# Side chains at the interface of a minibinder and a nucleotidyl transferase domain

The starting design is a 68-residue minibinder that sets two helices against its target, a bacterial polymerase nucleotidyl transferase domain-containing protein.

Target sequence: MMLTEKQKIDLAVILTKRLKISEEEIAEFCQRWNIVELALFGSVLRDDFNSDSDVDILVVYDTSSQLTLSKLLDMQEELEVKFGRAVDVVEKAMIKNPYRLANILKTHQVIYAKQ

Starting binder sequence: NNDTPEQRRGKVVARKRLRYLVKHRLGQYESRVERIWFLVSAVFELSRRYRLKPRAVRRILLEVLAEQ

Predicted complex (target, then binder):
Amino acid sequence: MMLTEKQKIDLAVILTKRLKISEEEIAEFCQRWNIVELALFGSVLRDDFNSDSDVDILVVYDTSSQLTLSKLLDMQEELEVKFGRAVDVVEKAMIKNPYRLANILKTHQVIYAKQ
Amino acid sequence: NNDTPEQRRGKVVARKRLRYLVKHRLGQYESRVERIWFLVSAVFELSRRYRLKPRAVRRILLEVLAEQ
């Protein structure tokens, strides 16, 4: 479910220090792109995160939403500018490997949920 | 290699986008025809977006696919 106690880092520190983004900015971004849930996973939540690390993001889009290829690329570029580093955006519904899905869900941290 | 600095930068970004699309989007298509159509669409979109010749983007795509 959650990271071990030794690996748990305060989400407020992650947002301010690692991502340099506020909860309000995340909410605004999610609302514009019709994202109903956005979570962090991977090294951004751990002690081994460094200046070369990607930010791993798990997203759930509104069920009525379909991004064109052009819009998907626009969204990803915006995130990379905001975070100043490479971003790996994974859509939860597109994960077909059950071991990968289970591992991500075991270690993820939701930072935005609509309503 | 006669790429301008702008073309070189565009190729770097295009490669990054193609890796993303192959890794995270290609698998949503079960049909080979649909997968090919998606990849062709991606080549042309990235060509337009980064002002690259389609054949240059296709070459990068083939390199990305070979990494899999």

Along the binder's first helix, K16, R17, K23 and R25 pair with the target's acidic E77, E80, D88 and E91. Binder Y20, L21, H24 and Q28 cover a surface that includes target L69, L72, V89, V90 and M94. From the second helix, E45, R49 and Y50 meet the target helix between L69 and E77.

All structures and binding effects here are computed rather than measured, and may be mistaken. Each trial applies one or more swaps to the current lead, the best design so far.

## Contacts across both helices

What is the expected affinity change on swapping R to N at binder position 49? A large decrease. R49 forms salt bridges with target D74 and E77, hydrogen bonds to S70 and lies against L73. The variant has no reliably modelled pose, but a short, neutral asparagine probably lacks both the reach and the charge for this job. The starting design remains the current lead.

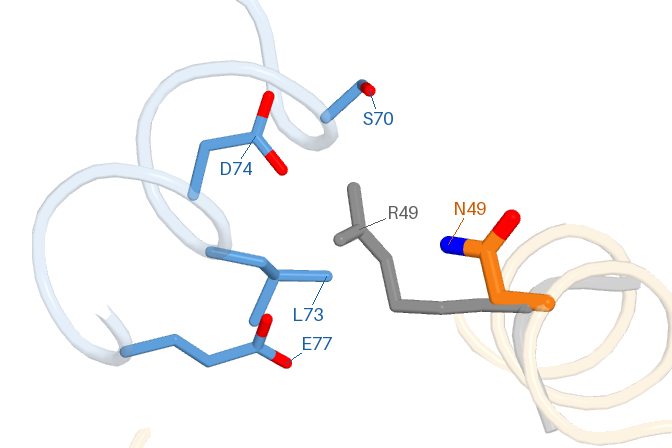
R to N at position 49, laid onto the earlier pose, with the old side chain gray, the new one orange and target S70, L73, D74 and E77 blue. Throughout, dashed lines are the polar contacts of just the one model drawn; the text goes by what most predictions agree on, which may be fewer bonds.

Is swapping Y to L at position 20 any cause for concern? No, predicted binding stays about the same. The tyrosine rests on target L72, Q76 and V89 and hydrogen bonds to the V89 backbone, whereas leucine touches D88. Binder K16 trades target E80 for D54, binder R17 and K23 lose salt bridges, and binder L46 meets target L73. The ring appears dispensable, but the swap is not kept.

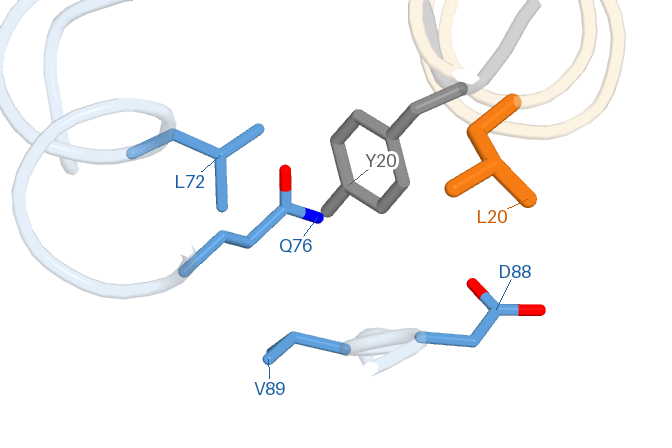
Y to L at position 20, with target L72, Q76, D88 and V89.

Does swapping Q to N at position 28 and S to A at position 41 give a stronger binder or a weaker one? Neither, as the two designs are predicted to bind about equally. Residue 28 lies against target M94 in both, and residue 41 only grazes target L69. With so little changed at the interface, a tie is plausible. Neither swap is carried forward.

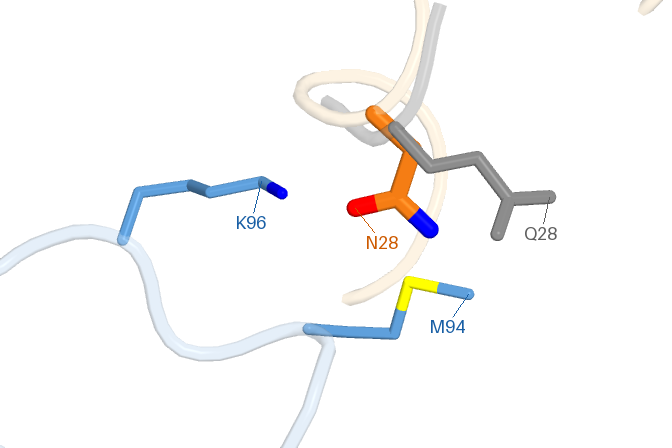
Q to N at position 28, with target M94 and K96.

What does swapping K to N at position 16 do to target engagement? It is predicted to weaken it. The lysine forms a salt bridge with target E80, which neutral asparagine cannot replace. That is the likely cause, although the variant's placement is too uncertain to confirm it. The current lead stands.

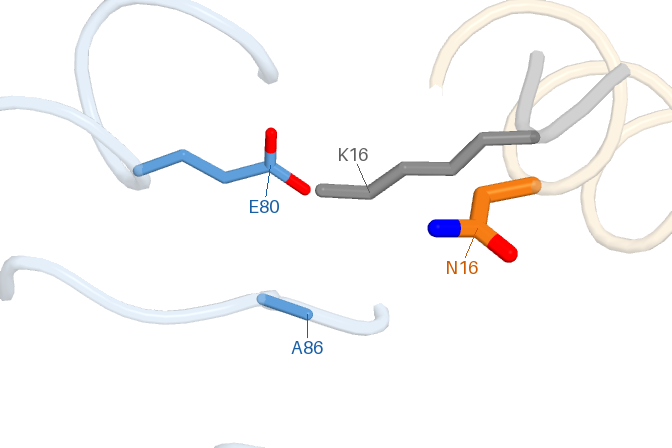
K to N at position 16, with target E80 and A86.

Is a variant with E to W at position 45 better than the current lead, worse or the same? Far worse, by prediction. E45 sits against target L69 and S70 and hydrogen bonds to S70. No dependable pose emerges with tryptophan, whose large ring may crowd the target helix while giving up that bond. The swap is dropped.

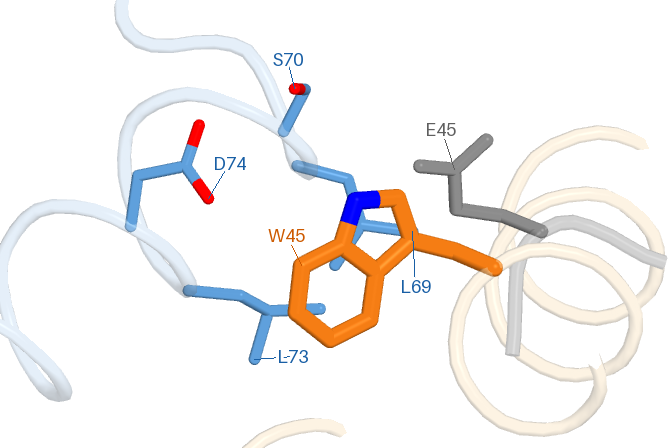
E to W at position 45, with target L69, S70, L73 and D74.

## Around the target's strand

How is affinity expected to change with R to Y at position 25 and E to D at position 45? It decreases. R25 lies on target L72 and pairs with E91, while binder E45 meets target L69 and S70. Tyrosine removes a positive charge, and aspartate keeps a negative one on a shorter arm. Either could be responsible, and there is no trustworthy pose to consult. Both are set aside.

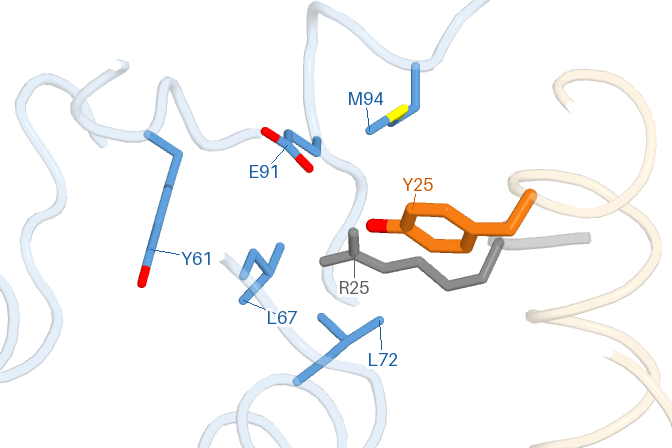
R to Y at position 25, with target Y61, L67, L72, E91 and M94.

Is there any cause for concern in swapping H to N at position 24 and R to I at position 25? Yes, binding is predicted to worsen greatly. H24 hydrogen bonds to target D88 and touches V90, and binder R25 pairs with target E91. The new contacts cannot be modelled reliably. Isoleucine cannot form a salt bridge, but this trial alone does not divide the blame. The pair is discarded.

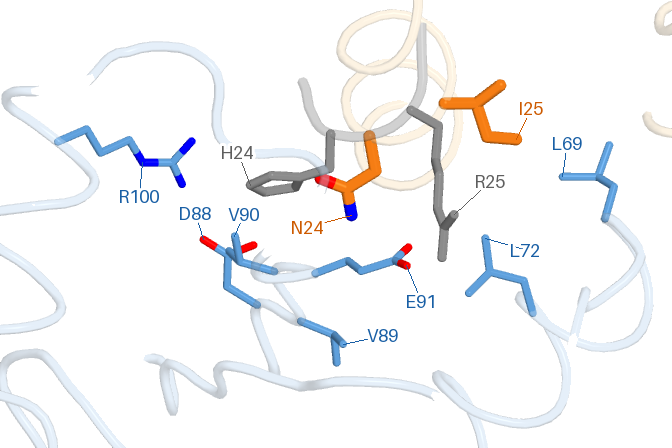
H to N at position 24 and R to I at position 25, laid onto the earlier pose, with target L69, L72, D88, V89, V90, E91 and R100.

Which better describes the variant with only R to M at position 25, stronger or weaker than the current lead? Much weaker, in the prediction. Methionine could in principle mimic the arginine's nonpolar stem against target L72, but offers no charge to E91. Although the variant has no settled pose, the result suggests that arginine's charged tip matters. R25 stays.

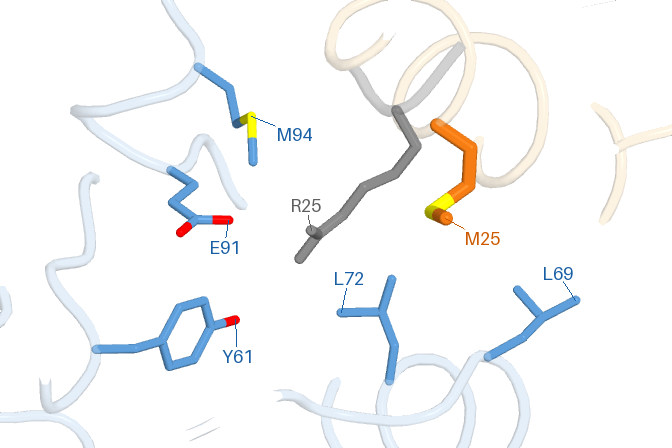
R to M at position 25, laid onto the earlier pose, with target Y61, L69, L72, E91 and M94.

What follows for target engagement from H to N at position 24 with Q to A at position 28? Stronger engagement is predicted. N24 keeps the histidine's hydrogen bond to target D88 and adds one to R100, plausibly because an amide can both donate and accept. A28 still touches target M94, which binder R25 now reaches too. Binder R49 settles against target D74 and loses a hydrogen bond to S70.

Neither swap can claim the gain alone, but N24 is evidently tolerated here, which points toward isoleucine as the trouble in its earlier pairing. This variant becomes the current lead.

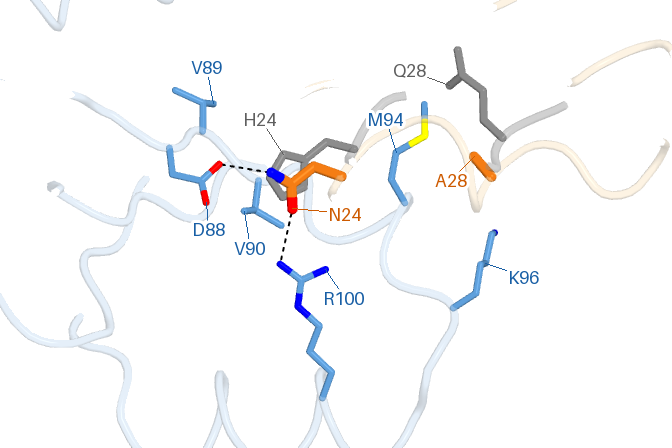
H to N at position 24 and Q to A at position 28, with target D88, V89, V90, M94, K96 and R100.

## The middle of the first helix

For binding the target, is R to Y at position 17 better, worse or the same? It is computed to be far worse. R17 lies over target L73 and forms salt bridges with E77 and E80. Tyrosine might cover the leucine, but cannot balance those acids. This remains an inference, since the variant cannot be placed with confidence. The swap is not kept.

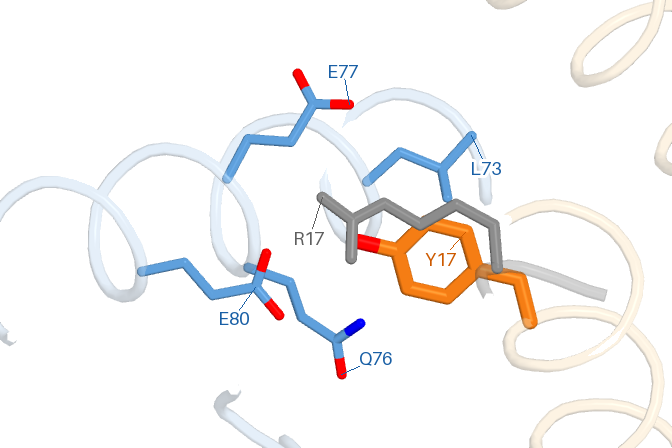
R to Y at position 17, with target L73, Q76, E77 and E80.

What affinity change is expected from K to E at position 23? None to speak of. K23 pairs with target D88 but also sits near the positive R100, so attraction and repulsion may offset each other. The glutamate only brushes target M94, and binder K16 picks up D88. Among other shifts, binder Y20 exchanges its hydrogen bond to the target's V89 backbone for one to Y61. The current lead keeps K23.

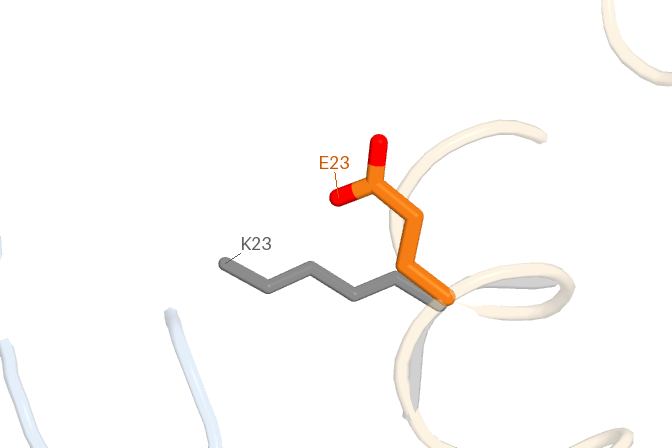
K to E at position 23, with the old binder laid onto the new pose and no target residue near enough to draw.

Should swapping K to R at position 16 be a concern? No, it is predicted to enhance binding. Both side chains pair with target E80 and rest on A86. Elsewhere, binder Y20 gains a hydrogen bond to target Q76, and binder R49 loses its packing against target D74. These contacts do not clearly explain the gain, though arginine's broad charged group may suit E80 better. R16 joins the current lead.

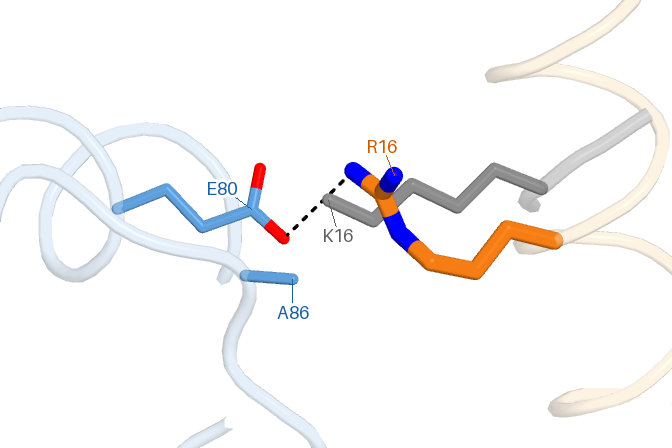
K to R at position 16, with target E80 and A86.

Does Y to N at position 20 make a stronger or a weaker binder than the current lead? A far stronger one, by prediction. Tyrosine touches target L72, Q76, D88 and V89, with hydrogen bonds to Q76 and the V89 backbone. Asparagine keeps only the D88 contact. Around it, however, binder K23 and N24 regain a salt bridge and a hydrogen bond with target D88, and binder R25 gains a hydrogen bond to the target's L67 backbone.

A small polar residue may let its neighbours settle more favorably. Removing the ring is probably not the whole explanation, since leucine brings no gain, albeit in the starting design. N20 is carried forward.

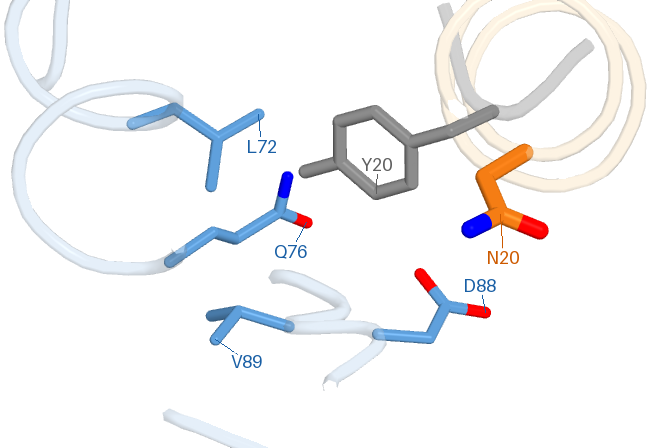
Y to N at position 20, with target L72, Q76, D88 and V89.

## Facing the target's E91, D74 and E77

How does target engagement respond to R to K at position 25 with R to H at position 49? It is predicted to be far weaker. R25 now touches target L72 and M94, pairs with E91 and bonds to the L67 backbone, while binder R49 spans target S70, L73, D74 and E77. No reliable pose is available. Lysine offers fewer hydrogen bonding options and histidine is short and mostly neutral, so either could contribute. Neither is kept.

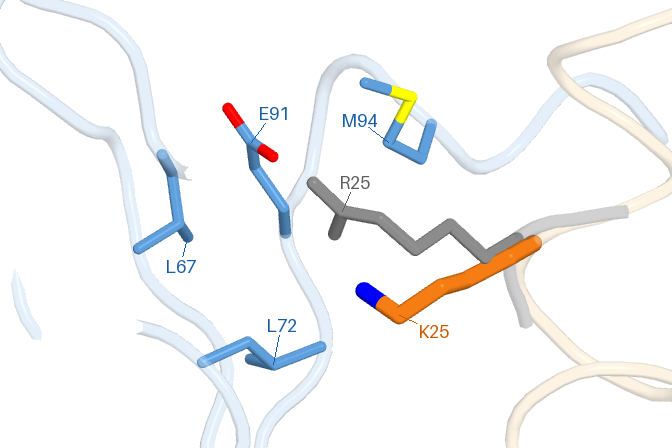
R to K at position 25, laid onto the earlier pose, with target L67, L72, E91 and M94.

Is R to M at position 25 with R to A at position 49 better, worse or the same for binding? Far worse is the prediction. The arginines pair with target E91, D74 and E77, and neither replacement carries a charge. The pose is again uncertain, and because methionine alone is already costly in the starting design, alanine's share is unknown. The current lead is unchanged.

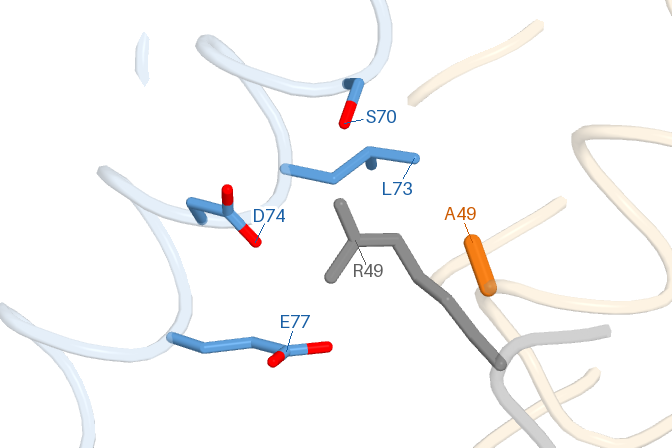
R to A at position 49, laid onto the earlier pose, with target S70, L73, D74 and E77.

What is the expected affinity change for R to K at position 49 alone? A large decrease. Lysine retains the salt bridges with target D74 and E77 and the contact with L73, but loses the hydrogen bond to the S70 backbone. Binder K23 and N24 also lose their bonds to target D88, and new contacts from binder R17 and N20 apparently do not compensate. Charge alone seems insufficient, and arginine's backbone bond may help position the whole binder. R49 stays.

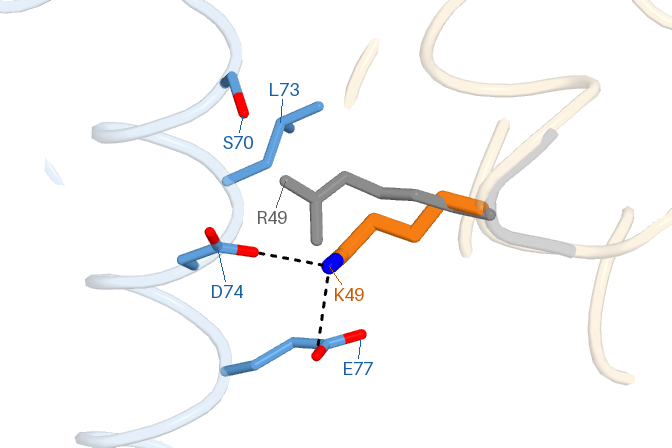
R to K at position 49, with target S70, L73, D74 and E77.

## The whole interface

The best design overall carries K to R at position 16, Y to N at position 20, H to N at position 24 and Q to A at position 28. It is predicted to bind far better than the start, with a confidently modelled interface.

Final binder sequence: NNDTPEQRRGKVVARRRLRNLVKNRLGAYESRVERIWFLVSAVFELSRRYRLKPRAVRRILLEVLAEQ

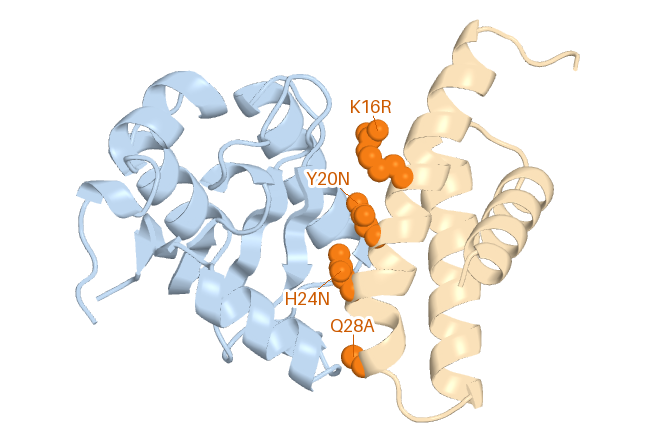
The final complex, with the target pale blue, the binder pale orange and side chains that differ from the start as orange spheres.

The predictions favor arginines facing this target's acids: binder R16 and R17 at target E80, binder R25 at target E91, and binder R49 at target D74 and E77. Each also lies against a nonpolar residue, and R25 and R49 hydrogen bond to the target backbone.

Near target D88, they favor a compact polar asparagine at binder position 20, along with the jointly tested N24 and A28. Binder position 23 tolerates a charge reversal. Binder L21, E45, L46 and Y50 complete the contact with the target helix, though of these only E45 is tested.

The predictions argue against neutral replacements at binder positions 16, 17, 25 and 49, against a bulky ring at 45, and against treating lysine as a stand-in for arginine at 49.